Substitutions in a nanobody against a DUF1844 protein

The target is the DUF1844 domain-containing protein from Caldimicrobium sp., or possibly one domain of it: MVFFVRARYYFSYAESLLKEVQSGTRPLTPSLALDIFSLGLKAIYALEVAKPEEQKPSLEELVQRVSASVSPGLKRLIFELKEELKGLSSEDIAQKQAIIIEKLSEYLMLIKEELKPIL

The starting nanobody, numbered sequentially along its chain, is: QVQLAETGGGLVQPGGARTLSCAASESIDSFIFMGWYRQAPGKPRELVAEIARNGETEYGDSLKGRFTISRDNAANTVNLQMNNLAPEDTALYYCNAEKDDSLDFDYYWGQGTQVTVSS

Here is the predicted structure of the unmutated complex.
């Protein structure tokens, strides 16, 4: 059993959040960047879980599980984003905002390609 | 902490119907997903039905048509209408909800309500 509705919902929510950041209606914060990253991972994860989890997976578990099943380009970007967002301060976000937004945009585009059969 | 309370379980004759209700300790609109899972003795827990905040629904294999999930905002419940019940539907039915808290996506589980279809 795969969670098609969950996969679509997580992805569309991540897209919505990134669009709010890109339009300037919502400031990019470290927590919001992590939320967008996590939602993209959860979208792919929802297609791979054969049964419900009693507890939510940690970010580390999501990264490990999802990176094993996606294209090499997306796999590399997942690990880059994990390292980029690790321990990110509000000051770091201010200095790196454009680069982080660009990486998150590319990330969600690659996630969308993985989800294309169910979109 | 979010609390979920299931009601509506009990003994049912084959071919019968039953409605399960899940009341939440906060507005059901605060959850990105709410749904029903079940577990029969010796079997893994499985999805019965879930409803996303955007109204999309998903059902476990072979359950669509017999089971219907719906949201009752006035009662602040998520309900599962079960029709044409059979002995194989005997299980402990759990309410589940997922809340989008900014840094973490928490899962919440009720204690379950038993539905027993006697042959």
């Amino acid at each position: 059993m795969v969670f098609f509705v969950r996969a679509r919902y997580y992805f569309s929510y991540a897209e919505s959040l990134l669009k709010e950041v890109q339009s300037g209606t919502r400031p990019l914060t470290p927590s919001l960047a992590l939320d967008i990253f996590s939602l993209g991972l959860k979208a792919i994860y929802a297609l791979e879980v054969a049964k419900p989890e009693e507890q939510k997976p940690s970010l580390e578990e999501l990264v490990q599980r999802v990176s094993a099943s996606v294209s090499p380009g997306l796999k590399r970007l997942i690990f880059e984003l994990k390292e980029e967002l690790k321990g990110l301060s509000s000051e770091d976000i201010a200095q790196k905002q454009a680069i982080i937004i660009e990486k998150l945009s590319e990330y969600l585009m690659l996630i969308k390609e993985e989800l294309k059969p169910i979109l | 902490q979010v609390q979920l309370a299931e009601t509506g379980g009990g003994l049912v004759q084959p071919g019968g119907a039953r409605t399960l209700s899940c009341a939440a300790s906060e507005s059901i609109d605060s959850f990105i997903f709410m749904g029903w899972y079940r577990q029969a003795p010796g079997k893994p827990r499985e999805l019965v039905a879930e409803i996303a905040r955007n109204g999309e629904t998903e059902y476990g294999d072979s359950l669509k048509g017999r089971f219907t999930i719906s949201r009752d905002n006035a009662a602040n419940t998520v309900n599962l209408q079960m029709n044409n019940l059979a002995p194989e539907d005997t299980a402990l039915y759990y309410c589940n909800a997922e809340k989008d808290d900014s840094l973490d996506f928490d899962y919440y589980w009720g204690q379950g309500t038993q539905v027993t279809v006697s042959s």

All structures and binding effects here are computed predictions, not measurements.

With S102Y+Y107S applied to the binder's CDR3, binding is predicted to go down from the starting design. Y102 packs against target D35 and makes a backbone hydrogen bond to K42, but S107 gives up the tyrosine's contacts with target Q55 and K56. Losing that ring may outweigh the gain, although the two effects are not separated. The starting design remains the incumbent, the best so far and the basis for the next variant.

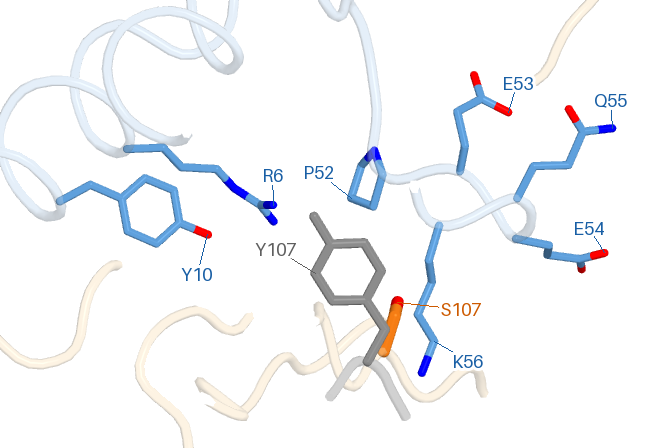
Y107S near target P52, Q55 and K56, with the old side chain gray, the new one orange and target residues blue. Throughout, dashed lines are the polar contacts of just the one model drawn; the text counts only contacts that most of the models share.

F33E+F105D, in CDR1 and CDR3, weakens predicted binding. E33 forms a salt bridge with target R6 but loses the phenylalanine's packing on Y9 and Y10. D105 only grazes target K56, whereas F105 lay against L39 and K42. The new charges seem a poor exchange for two aromatic rings, and the pair is dropped.

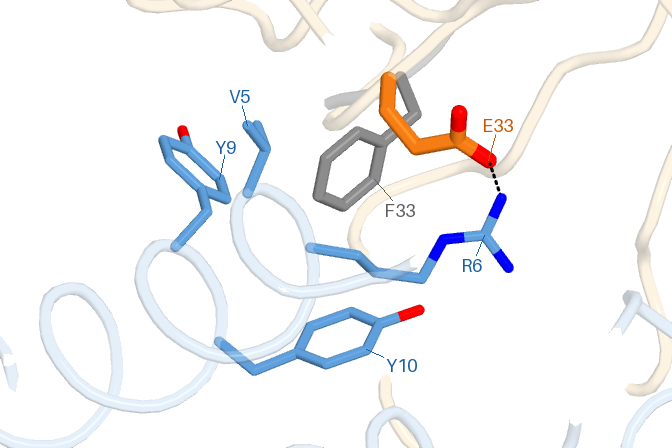
F33E beside target R6, Y9 and Y10.

D104E in CDR3 leaves the binder about as potent as the incumbent in the prediction. Either acid forms a salt bridge with target K56, so the extra methylene appears to add little. D104 stays.

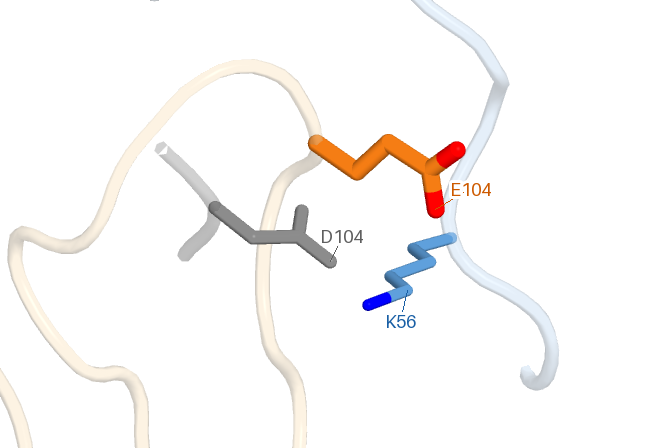
D104E beside target K56.

E58I in CDR2 is predicted to weaken binding. The glutamate packs on target F3, F4 and V5 and hydrogen-bonds to the backbone of the latter two. Isoleucine retains only the V5 contact and has no side-chain group to accept those bonds, which probably explains the decline.

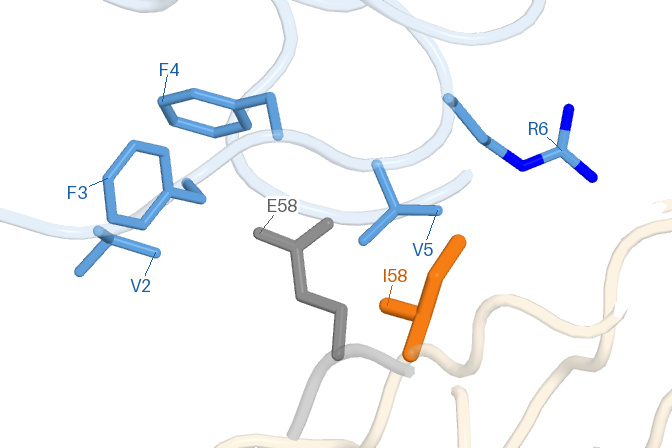
E58I beside target F3, F4 and V5.

For variant R53M+E58P, both in CDR2, computed affinity is lower than the incumbent's. M53 loses the arginine's hydrogen bond to target Y9, and P58, like isoleucine, keeps only V5. Either loss could contribute, and neither substitution is kept.

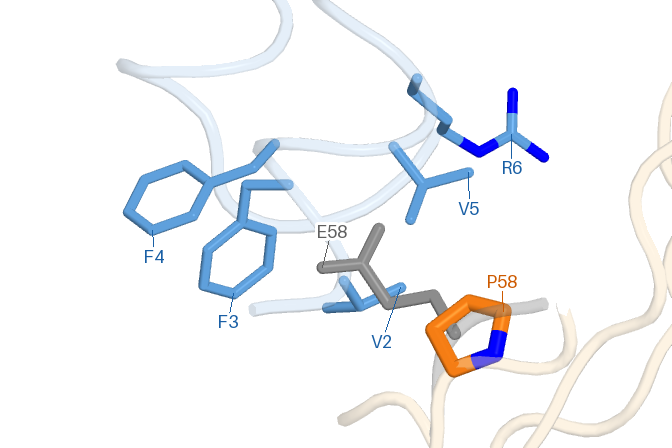
E58P beside target F3, F4 and V5.

If I32M+L103V is applied, predicted binding goes up sharply. In CDR1, M32 extends the isoleucine's contact with target Y9 to Y10 and Y13, plausibly because a longer, flexible side chain fits among these rings. In CDR3, V103 packs on target L34 and S38, with a backbone hydrogen bond to S38, where leucine touched S31. Binder D104 also gains a backbone hydrogen bond to target K42. The credit belongs to the pair, which becomes the incumbent.

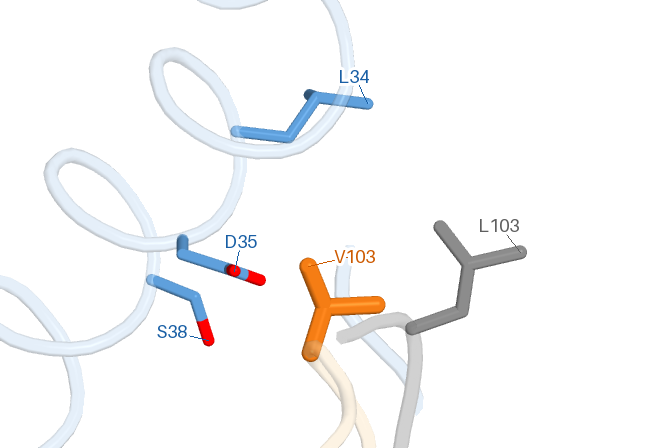
L103V near target L34, D35 and S38, with the old binder laid onto the new pose.

F33R+S102F, in CDR1 and CDR3, greatly weakens modelled binding. R33 leaves target Y9 and Y10 and puts a positive charge close to R6. F102 gains packing on target Y13, D35 and L39 and a backbone hydrogen bond to K42. Position 33 is the likelier source of harm, though this variant cannot establish that.

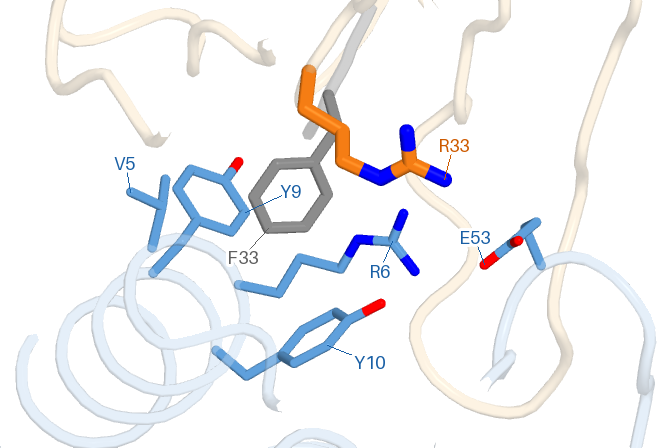
F33R beside target R6, Y9 and Y10.

F33L is expected to make the binder much less potent than the incumbent. Leucine still touches target R6 but no longer packs on Y9 or Y10. Since no charge is introduced, losing the ring appears costly in itself.

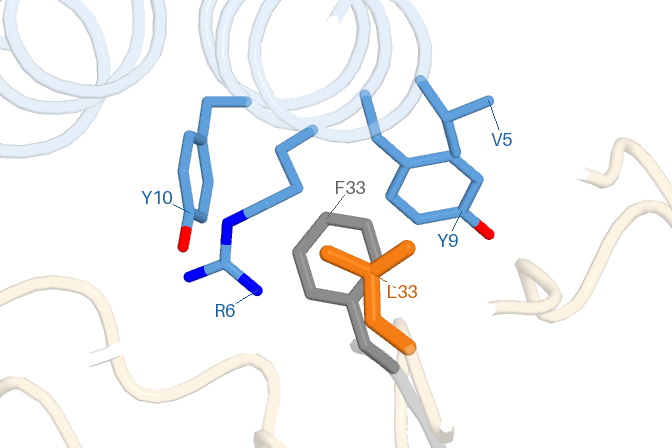
L33 in place of F33, near target R6, Y9 and Y10.

F33I is predicted to weaken binding severely. Isoleucine likewise keeps only target R6. Hydrophobicity alone seems insufficient, and the broad, flat face of phenylalanine may be what allows contact with both tyrosines. F33 stays.

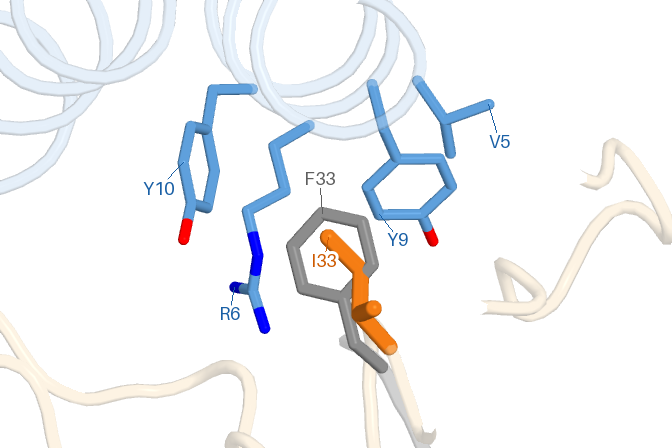
F33I with target V5, R6, Y9 and Y10.

Variant E50I, in CDR2, has a computed affinity similar to the incumbent's. Isoleucine preserves the packing on target R6 without the salt bridge, while binder F33 picks up target V5. The salt bridge may contribute little, or small gains may offset its loss. The incumbent is unchanged.

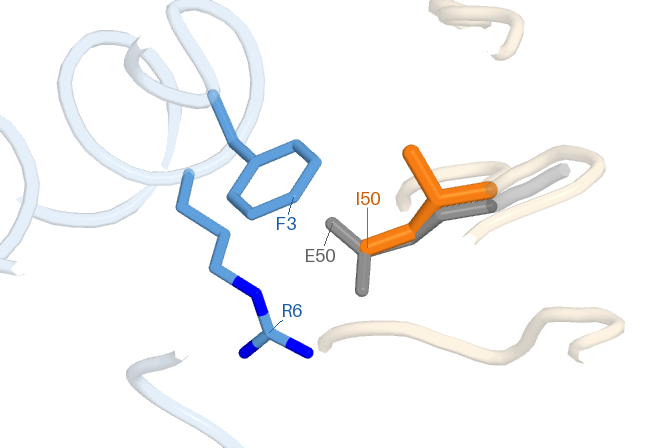
E50I beside target F3 and R6.

With E58Y in the binder, binding is predicted to fall. Tyrosine packs on target V2 and V5 but does not reproduce the hydrogen bonds to the F4 and V5 backbone. Every replacement tried here loses those bonds, suggesting that the carboxylate matters more than added nonpolar surface.

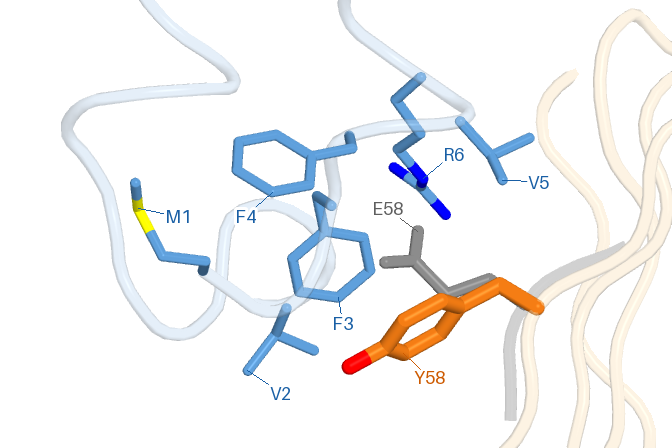
E58Y beside target V2, F4 and V5.

A52W in CDR2 greatly weakens predicted binding. Alanine touches only target Y9, while tryptophan spreads over V5, R6, Y9 and Y10. However, binder F33 loses both tyrosines, so the indole appears to crowd out a more useful neighbor.

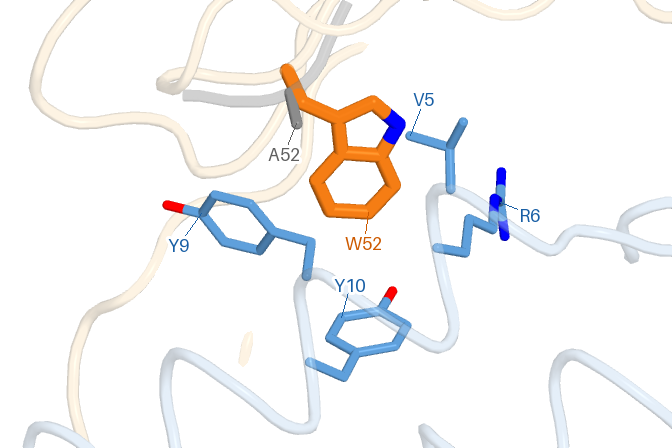
A52W among target V5, R6, Y9 and Y10.

S102P in CDR3 makes the binder more potent in the prediction. Serine only brushes target D35 and K42, whereas proline packs on Y13, D35 and L39 and makes a backbone hydrogen bond to K42. Its ring may also hold the loop in a suitable shape. F102 made the same contacts, but alongside F33R, which may have masked any benefit. S102P joins the incumbent.

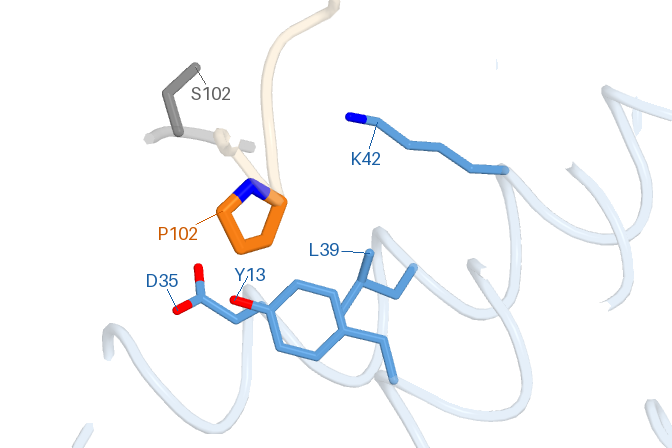
S102P near target Y13, D35, L39 and K42, with the old binder laid onto the new pose.

E50I+A52S is predicted to weaken binding. I50 packs on target V5 and R6 without the salt bridge, S52 keeps the Y9 contact, and binder M32 loses target Y10. E50I alone was neutral, which points toward the serine, perhaps too polar or too large for this spot. The incumbent has changed since then, however, so the attribution is uncertain.

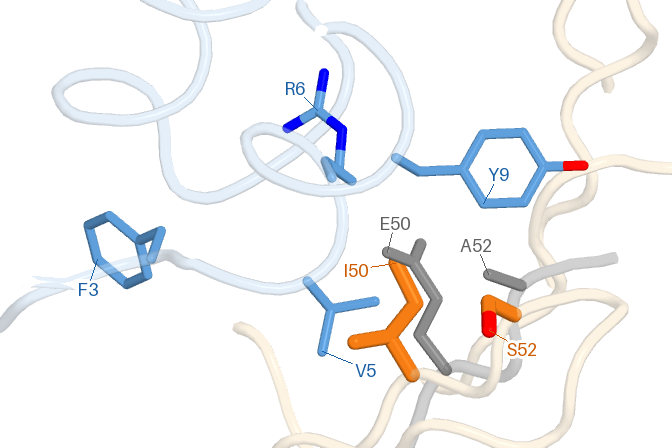
E50I+A52S near target V5, R6 and Y9.

For variant F33P, computed affinity is far below the incumbent's. Proline retains only target R6, and the loss spreads: binder M32 leaves target Y13, while binder A52 and R53 stop packing on target Y9. F33 seems to support the surrounding contacts as well as making its own.

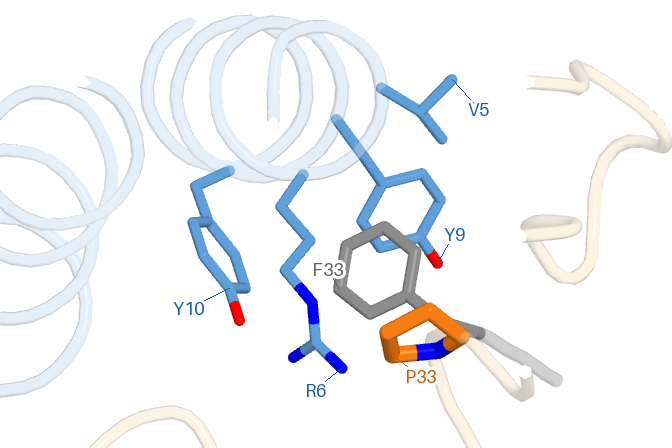
F33P near target R6, Y9 and Y10.

If P102L is applied, predicted binding drops steeply. Leucine touches only target D35, giving up Y13, L39 and the backbone hydrogen bond to K42. Proline's advantage therefore seems to lie in its fit or its restraint of the loop, beyond being nonpolar.

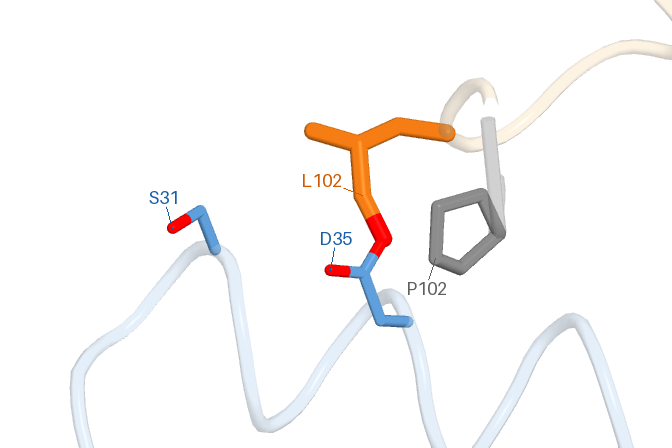
P102L near target S31 and D35, with the old binder laid onto the new pose.

T57S in CDR2 strengthens modelled binding. Both residues make only marginal contact with target V5, so the local contacts do not explain the gain. Elsewhere, binder L47 and E58 pick up target F3, and framework Y37 moves to target E53 from F3, K51 and P52. T57S is carried into the incumbent.

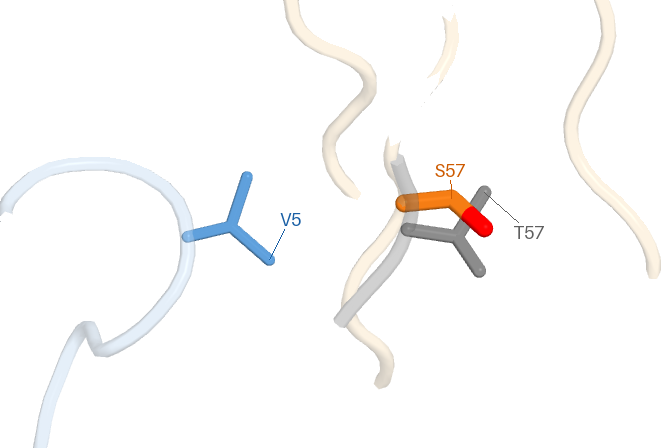
T57S beside target V5.

Y107P in CDR3 is expected to leave the binder far less potent. The tyrosine packs on target E53 and K56 and hydrogen-bonds to the backbone of P52, while proline keeps only K56. The lost reach and hydrogen bond probably both matter, and proline may also distort the backbone.

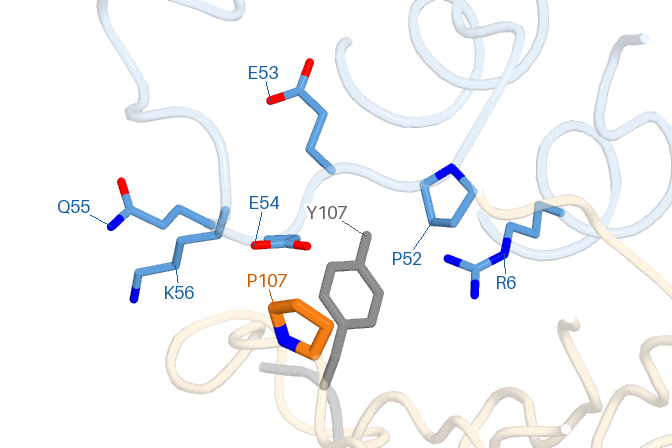
Y107P near target P52, E53 and K56.

F105W+Y107S, both in CDR3, is predicted to weaken binding substantially. W105 keeps the phenylalanine's packing on target K42, Y45, K56, P57 and L62 and adds a hydrogen bond to the P57 backbone. S107 has no stable contact with the target. Together with Y107P, this suggests that losing the tyrosine is the main cost, although W105 is untested alone. The incumbent stands.

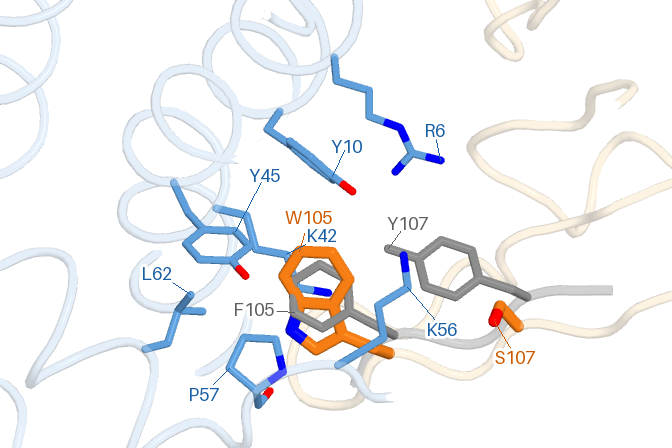
F105W+Y107S near target K42, Y45, K56, P57 and L62.

The best design overall carries I32M+T57S+S102P+L103V and is predicted to bind far better than the start, with a confidently modelled interface. Its sequence is: QVQLAETGGGLVQPGGARTLSCAASESIDSFMFMGWYRQAPGKPRELVAEIARNGESEYGDSLKGRFTISRDNAANTVNLQMNNLAPEDTALYYCNAEKDDPVDFDYYWGQGTQVTVSS

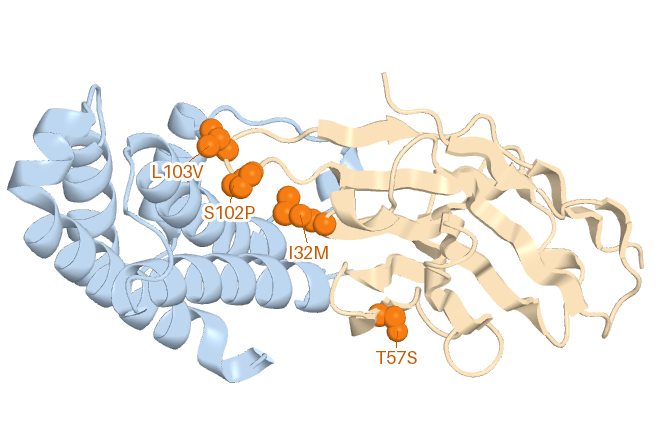
The final complex, with the target pale blue, the binder pale orange and side chains that differ from the start as orange spheres.

The predictions favor a binder that covers the target's helical patch of R6, Y9, Y10 and Y13 with phenylalanine at position 33, methionine at 32 and a small alanine at 52. Around that patch, binder E98 pairs with target R6 and hydrogen-bonds to Y10, and binder D100 hydrogen-bonds to target Y13, though neither is varied here. Near the target's N-terminus, glutamate is preferred at 58, apparently for its bonds to the F4 and V5 backbone. Serine is favored over threonine at 57 for reasons that remain unclear.

In CDR3, the predictions favor proline at 102 against target D35 and L39, and valine at 103 against L34, the latter supported only jointly with M32. Binder F105 lies against target K42, Y45, K56, P57 and L62, while tyrosine at 107 reaches target P52, E53 and K56. Little predicted change comes from exchanging acids at 104 or from E50I alone. The changes to avoid are nonaromatic residues at 33, loss of the tyrosine at 107 or the carboxylate at 58, leucine at 102, and bulk at 52 that displaces F33.